Mutating a nanobody against an Xre/MbcA/ParS antitoxin domain

The nanobody covers a patch of helices and adjoining loops where nonpolar side chains lie beside charged ones. This surface belongs to an antitoxin Xre/MbcA/ParS toxin-binding domain-containing protein from Microbacteriaceae.

Target sequence: MNASLLGQDDPGNLVREGLERDTVAVREALRAVWIGPVIDRWLQSSNAFLDGARPIDVLMANDLKSVMDTVGQEVGGGYQ

Starting nanobody (VHH): QVQLVESGGGLVQPGGSLRLSCAASGFTFSGYIFNWYRQVPGQGLEWVTSIRYDGKTRYADSVKGRFTVSRDNPKSTVSLQMNSLKPEDTGVYYCMAYHYDDYPIFHWGQGTQVTVSS

Folding the sequences together gives this model.
């Protein structure tokens, strides 16, 4: 029995924790090509590969895969 | 004070339809992004759909083509039309909203139960 099931798993905490974890994963992937401040600006900027959504908003939607696919376009396509 | 109240959940047979509503009060709708999540007790949240302040929508692959999210700014409501329901759609559905510039303030409803079973 997971102790977190005993009434501590409210939706807000789950989203917040997931967002923190997913943001770390995205930052690690982008550090191959960008410094931190550039990564931060990218996370909060409208992105055409995400149909105009900001990567941070897509992470809020618990869709790390779409964001990581977009990261692959940035890294695999070279300078953008 | 921002409040979100979900309604419209219930028991429905497979293949049926339900329409969920998220009634919002305490703010103007502009600038807000709305999400629907669902949860089976004891498991993580699953993102279902989003509707942005500009009206664009996104859907999880598992619901695409069957669910439609919409917003009615004059009535301050966001609706989720769920068609062709399957047992795997069962869960507690939560409406969540946040303002574009007001991170990390998230507003959550209390949840509404949807059960798809024969």
């Amino acid at each position: 029995m997971n102790a977190s099931l005993l009434g501590q798993d409210d939706p807000g905490n789950l989203v917040r924790e997931g967002l923190e974890r997913d943001t770390v994963a995205v930052r690690e992937a982008l550090r191959a090509v960008w410094i931190g401040p550039v990564i931060d600006r990218w996370l909060q900027s409208s992105n055409a590969f995400l149909d105009g959504a900001r990567p941070i908003d897509v992470l809020m939607a618990n869709d790390l895969k779409s964001v990581m696919d977009t990261v692959g376009q940035e890294v695999g396509g070279g300078y953008q | 004070q921002v409040q979100l109240v979900e309604s419209g959940g219930g028991l429905v047979q497979p293949g049926g339809s339900l329409r969920l509503s998220c009634a919002a009060s305490g703010f103007t709708f502009s600038g807000y992004i709305f999400n629907w999540y669902r949860q089976v007790p004891g498991q993580g949240l699953e993102w279902v759909t989003s509707i942005r302040y500009d009206g664009k929508t996104r859907y999880a692959d598992s619901v695409k083509g069957r669910f439609t999210v919409s917003r009615d700014n004059p009535k301050s409501t966001v609706s989720l039309q769920m068609n062709s329901l399957k047992p795997e759609d069962t869960g507690v559905y939560y409406c969540m909203a946040y303002h574009y510039d007001d991170y990390p303030i998230f507003h959550w409803g209390q949840g509404t139960q949807v059960t798809v079973s024969s």

All structures and binding outcomes here are computed, not measured. Each variant is compared with the parent, the best design so far. Residues are numbered sequentially along each chain, not by an antibody scheme.

1. Arg58Tyr replaces a CDR2 arginine that rests against target Val58 and forms a salt bridge with target Asp63. The variant comes out far behind in the prediction and is dropped. It has no reliable placement on the target, possibly because a rigid, neutral ring cannot stand in for a flexible, charged chain here.

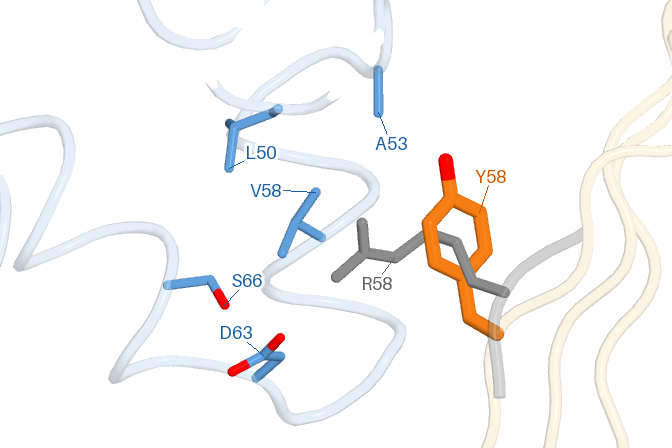
Arg58Tyr, with the old side chain in gray, the new one in orange, and target residues including Ala53, Val58 and Asp63 in blue. In every panel, a dashed line is a polar contact in that particular model; only those that persist from model to model count as bonds in the text.

2. Phe29Leu shrinks a CDR1 residue that has no consistent contact with the target. The modelled interaction gets stronger, and this variant becomes the parent. Leucine also stays out of the interface, and binder Arg58 loses its contact with target Val58. The contacts do not explain the gain.

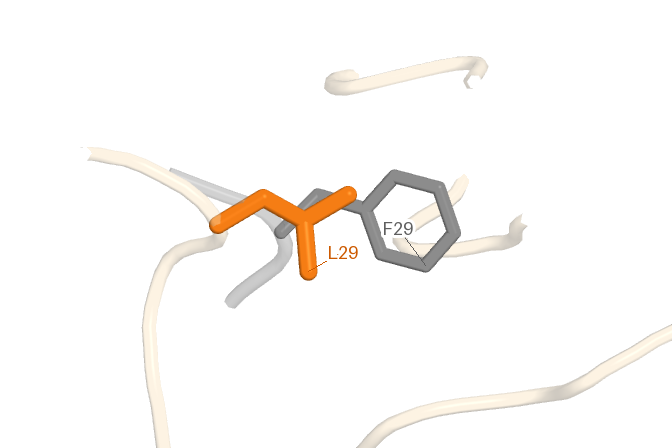
Phe29Leu, with no target residue near enough to be drawn.

3. Phe106Ser removes a CDR3 ring lying against target Arg16 and Met60. The mutation is predicted to boost binding and is kept. Serine only grazes Met60. Binder Tyr37 and Arg58 now meet target Ala61 and Val58, respectively, while binder Leu45 and Lys56 draw away from target Leu14 and Asp51. Less bulk may let the surfaces settle together differently.

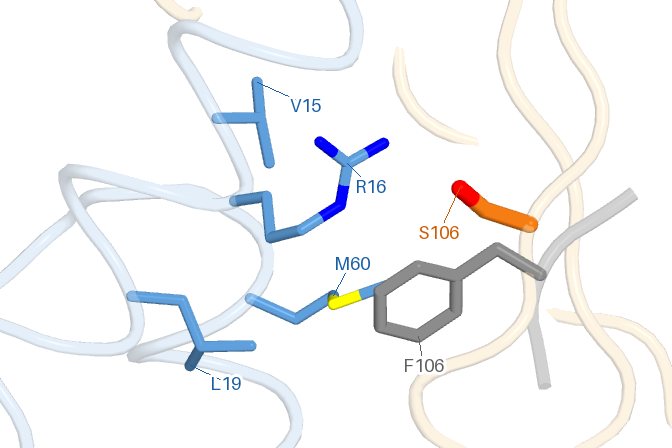
Phe106Ser beside target Val15, Arg16, Leu19 and Met60.

4. Pro104Arg changes a CDR3 proline in contact with target Met60. The modelled interaction gets much weaker, so the parent stays. No dependable complex emerges, perhaps because a long, charged side chain is poorly accommodated near nonpolar target Leu19 and Met60.

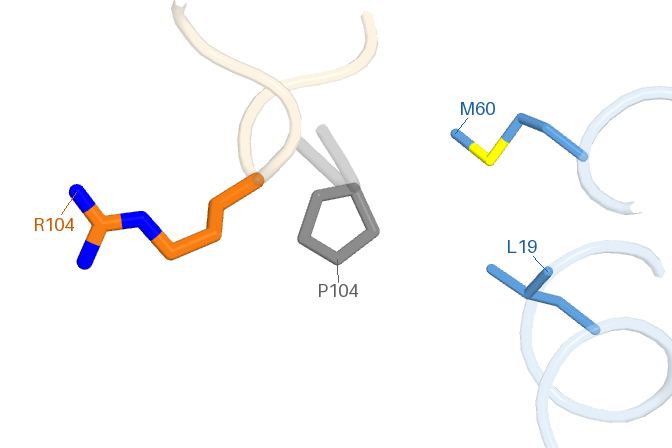
Pro104Arg, laid onto the parent's pose, with target Leu19 and Met60.

5. Pro104Leu replaces the same proline next to target Met60. This variant comes out ahead in the prediction and is carried forward. Leucine makes no lasting contact itself, but the binder shifts and its Tyr103 reaches target Gln44. Among the losses are binder Arg52's hydrogen bond to the target Asp51 backbone and binder Arg58's salt bridge, which therefore seems dispensable. The benefit may come from freeing the loop of proline's constraint without adding a charge.

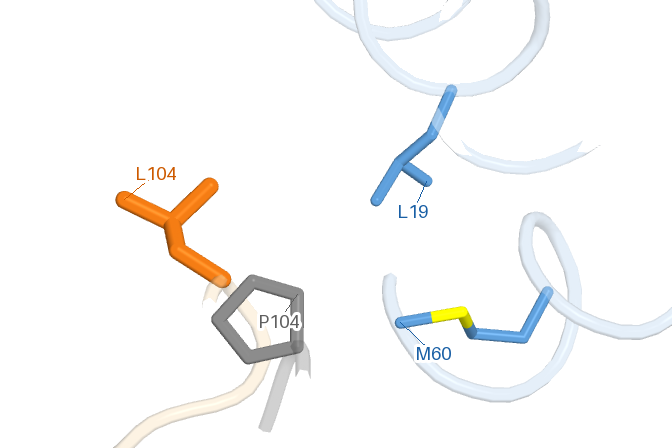
Pro104Leu with target Leu19 and Met60.

6. Tyr103Ile exchanges a CDR3 ring that spans target Leu19, Gln44, Ile56 and Met60 for a branched side chain. It is predicted to diminish binding and is not kept. Isoleucine holds Ile56 and Met60 but loses Leu19 and Gln44, probably for lack of reach. The return of binder Arg58's salt bridge does not compensate.

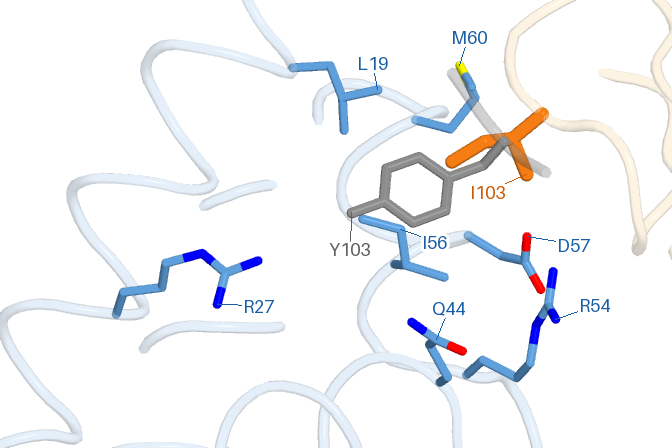
Tyr103Ile among target residues including Leu19, Gln44, Ile56 and Met60.

7. Tyr98Ala, Tyr100Asp and Tyr103Asn alter CDR3 together. In the parent, Tyr98 hydrogen-bonds to target Asp57 and leans on target Met60, Tyr100 bonds through its backbone to target Arg54, and Tyr103 covers the patch around target Ile56. The variant falls far behind in the prediction and is discarded. It finds no convincing binding position. Losing so much aromatic surface is a likely cause, though no single mutation can be blamed.

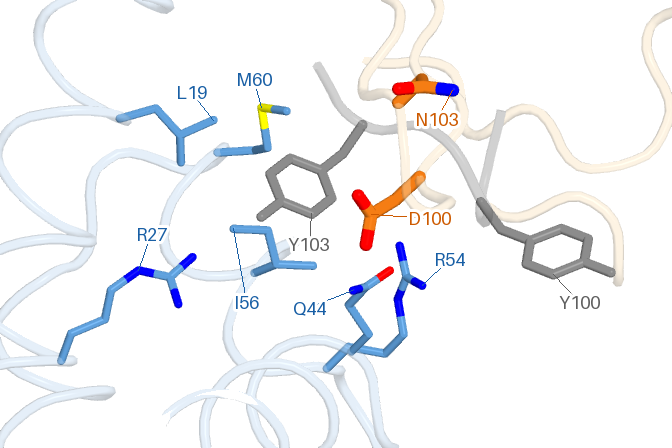
Tyr103Asn and Tyr100Asp, laid onto the parent's pose, near target Leu19, Gln44, Arg54, Ile56 and Met60.

8. Arg58Tyr, Tyr98Phe and Leu104Pro come as a set. The parent's Arg58 only brushes target Ala53, Asp57, Val58 and Ala61, its Tyr98 engages target Asp57 and Met60, and its Leu104 has no regular partner. The modelled interaction gets far weaker, and the parent stands. The binder's placement is too uncertain to show contacts. Arg58Tyr was costly alone and Leu104Pro undoes an earlier gain, so this variant cannot reveal what Tyr98Phe does.

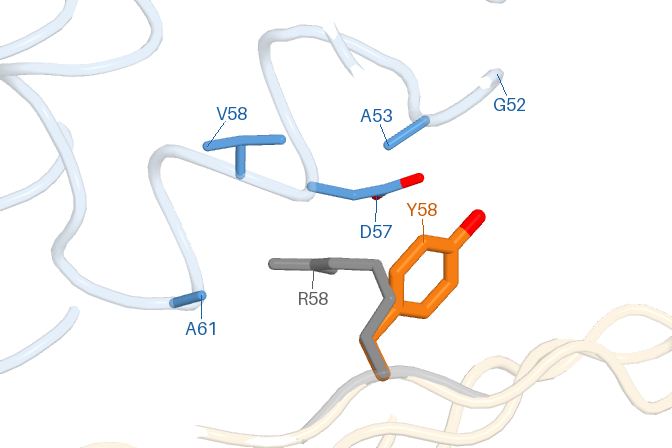
Arg58Tyr, laid onto the parent's pose, with target Gly52, Ala53, Asp57, Val58 and Ala61.

9. Asn35Leu, Tyr98Leu and Tyr100Trp change a CDR1 residue that skims target Met60 and the CDR3 tyrosines bonded to target Asp57 and Arg54. Together they are predicted to diminish binding sharply, and none is retained. In a shifted complex, binder Leu35, Leu98 and Trp100 lie against target Ala61, Met60 and Arg54, respectively, but the bonds to Asp57 and Arg54 are gone. Nonpolar contact seems a poor substitute for them, although the individual effects cannot be separated.

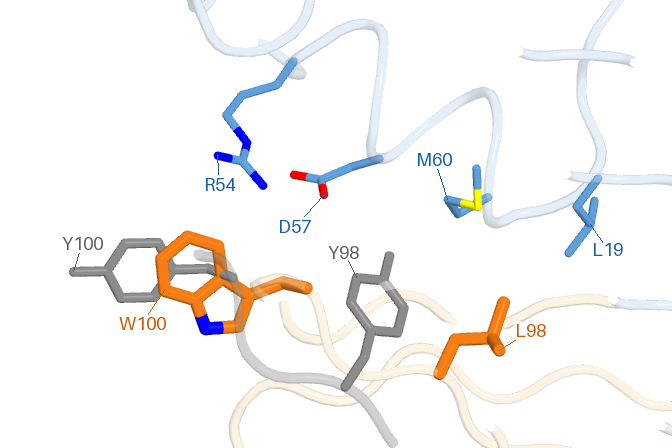
Tyr98Leu and Tyr100Trp with target Leu19, Arg54, Asp57 and Met60.

10. Arg52Asn in CDR2 accompanies Tyr100His and Asp101Arg in CDR3. The parent's Arg52 lightly touches target Ser46 and Gly52, its Tyr100 backbone bonds to target Arg54, and its Asp101 makes no stable contact. The combination comes out ahead in the prediction and becomes the parent. Binder His100 preserves the backbone bond, which needs no particular side chain, while Asn52 and Arg101 form no persistent contacts. Nothing in these contacts accounts for the gain, and the credit belongs to the set.

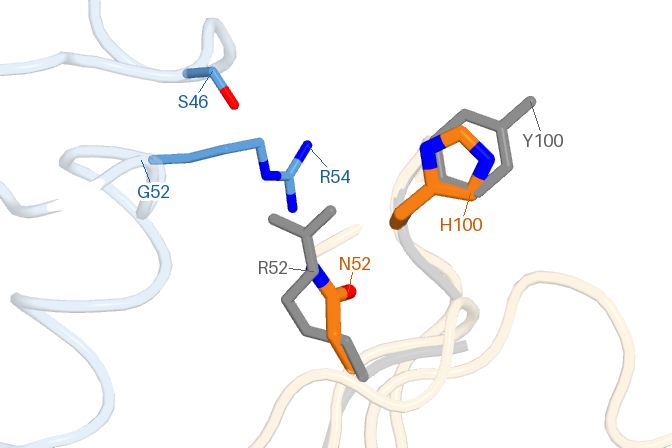
Tyr100His and Arg52Asn with target Ser46, Gly52 and Arg54.

11. Tyr98Phe, now alone, removes just the hydroxyl from the ring that bonds to target Asp57 and rests on target Met60. The modelled interaction gets much weaker, so tyrosine stays. The variant has no trustworthy docked arrangement. Since the ring is preserved, the hydroxyl's bond to the Asp57 carboxylate is probably an anchor of the interface.

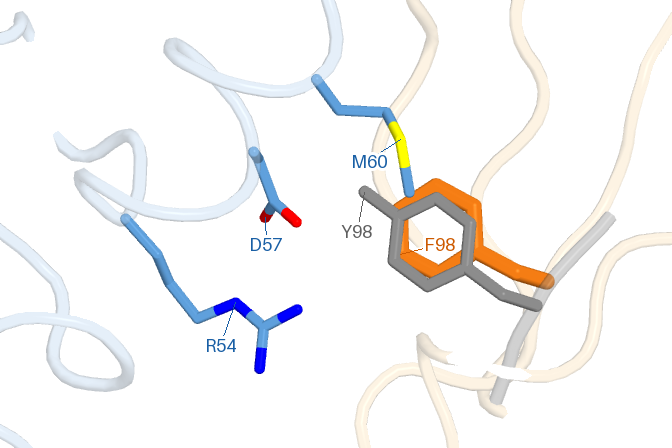
Tyr98Phe with target Arg54, Asp57 and Met60.

12. Tyr103Leu puts an aliphatic side chain where the ring meets target Leu19, Gln44, Ile56 and Met60. In the prediction it comes out behind the parent, which is retained. Of those partners, leucine keeps only Ile56. The binder also shifts, and its Arg58 loses a hydrogen bond that the parent makes to the target Asp57 backbone. Hydrophobicity alone appears insufficient here.

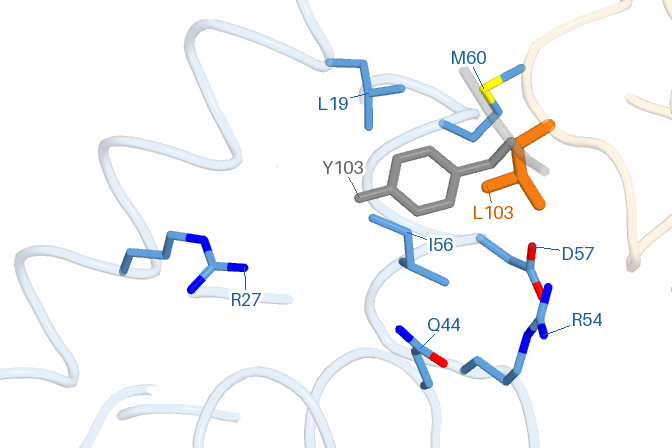
Tyr103Leu near target Leu19, Gln44, Ile56, Asp57 and Met60.

13. Tyr103His offers a smaller, more polar ring to the same target residues, Leu19, Gln44, Ile56 and Met60. The mutation is predicted to diminish binding and is set aside. Histidine contacts only Ile56, suggesting that a ring must also be large enough to bridge this patch.

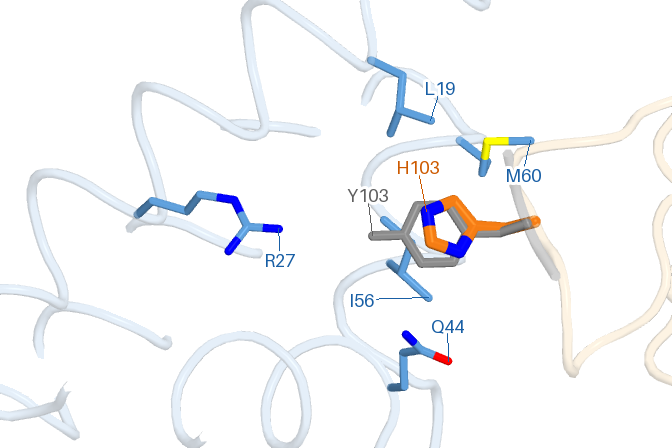
Tyr103His with target Leu19, Arg27, Gln44, Ile56 and Met60.

14. Asn35Pro changes the CDR1 asparagine that just reaches target Met60. The modelled interaction gets weaker, and the parent is unchanged. Proline has no firm target contact, while binder Tyr103 loses target Leu19 and Met60 and binder Trp108 loses target Val15. Despite new contacts from binder Leu45 and Met96, proline may distort the backbone that supports the binding face.

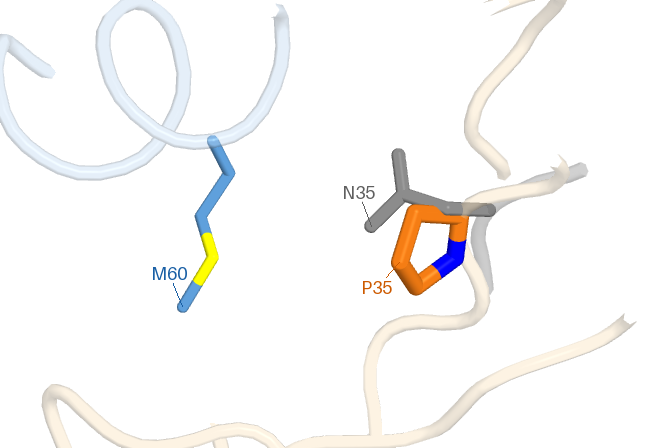
Asn35Pro beside target Met60.

15. Tyr103Pro replaces the tyrosine lying across target Leu19, Gln44, Ile56 and Met60. The variant comes out far behind in the prediction and is rejected. Proline touches only Ile56, as leucine and histidine do, so its larger penalty may reflect an added constraint on the CDR3 backbone.

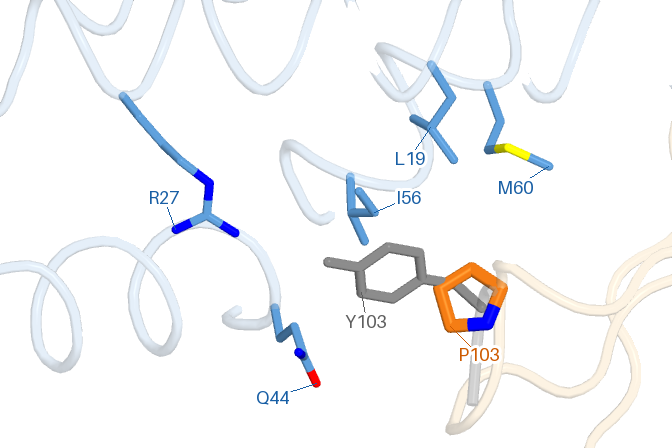
Tyr103Pro with target Leu19, Arg27, Gln44, Ile56 and Met60.

16. Tyr98Ile substitutes a branched, nonpolar residue for the tyrosine that engages target Asp57 and Met60. It is predicted to diminish binding greatly and is not adopted. Isoleucine still meets Met60, but its side chain cannot hydrogen-bond to Asp57. The binder moves, and its Tyr37 and Arg58 lose their bonds to the target backbone, again suggesting that Tyr98 holds the interface in register.

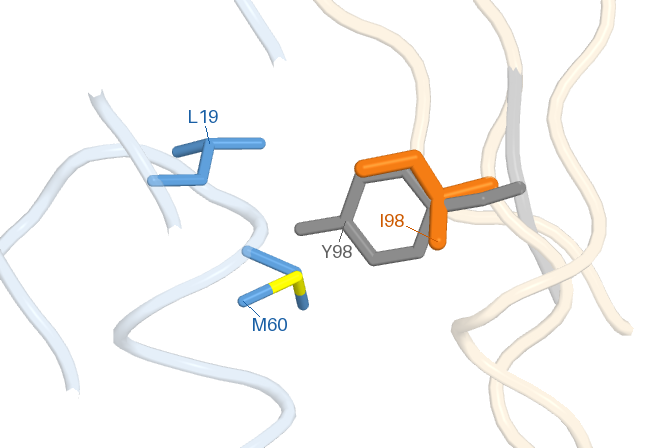
Tyr98Ile, with the parent laid onto the variant's pose, near target Leu19 and Met60.

The best design is variant 10, which carries Phe29Leu, Arg52Asn, Tyr100His, Asp101Arg, Pro104Leu and Phe106Ser. It comes out far ahead of the starting nanobody in the prediction, and its interface is modelled with confidence.

Final nanobody: QVQLVESGGGLVQPGGSLRLSCAASGFTLSGYIFNWYRQVPGQGLEWVTSINYDGKTRYADSVKGRFTVSRDNPKSTVSLQMNSLKPEDTGVYYCMAYHHRDYLISHWGQGTQVTVSS

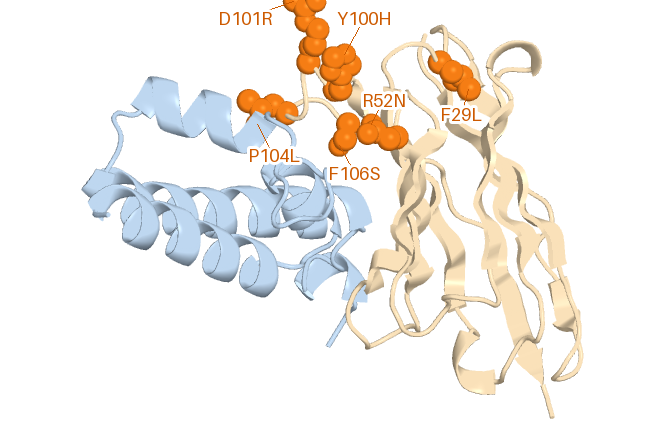
The whole final complex, with the target in pale blue, the binder in pale orange, and side chains that differ from the start as orange spheres.

Against this target, the predictions favor keeping two CDR3 tyrosines. Binder position 98 needs a hydroxyl for target Asp57, carried on a ring that lies against target Met60. Position 103 does best with tyrosine's reach across target Leu19, Gln44, Ile56 and Met60. Position 100 bonds to target Arg54 through its backbone and accepts tyrosine or histidine. At binder position 58, arginine is favored over tyrosine and ends up bonded to the target Asp57 backbone.

The nanobody's framework supplies the rest of the modelled interface. Its Tyr37, Leu45, Trp47, Tyr94 and Trp108 together cover target Pro11, Gly12, Leu14, Val15 and Ala61, and Tyr37 also bonds to the target Met60 backbone. Large nonpolar or aromatic side chains appear to suit this surface, though no variant tests these positions.

The predicted gains come from changes outside these anchors, such as a small serine at binder position 106 and leucine at 104 and 29. The predictions argue against arginine at 104, proline at 35, smaller side chains at 103, and any mutation that removes the Tyr98 hydroxyl.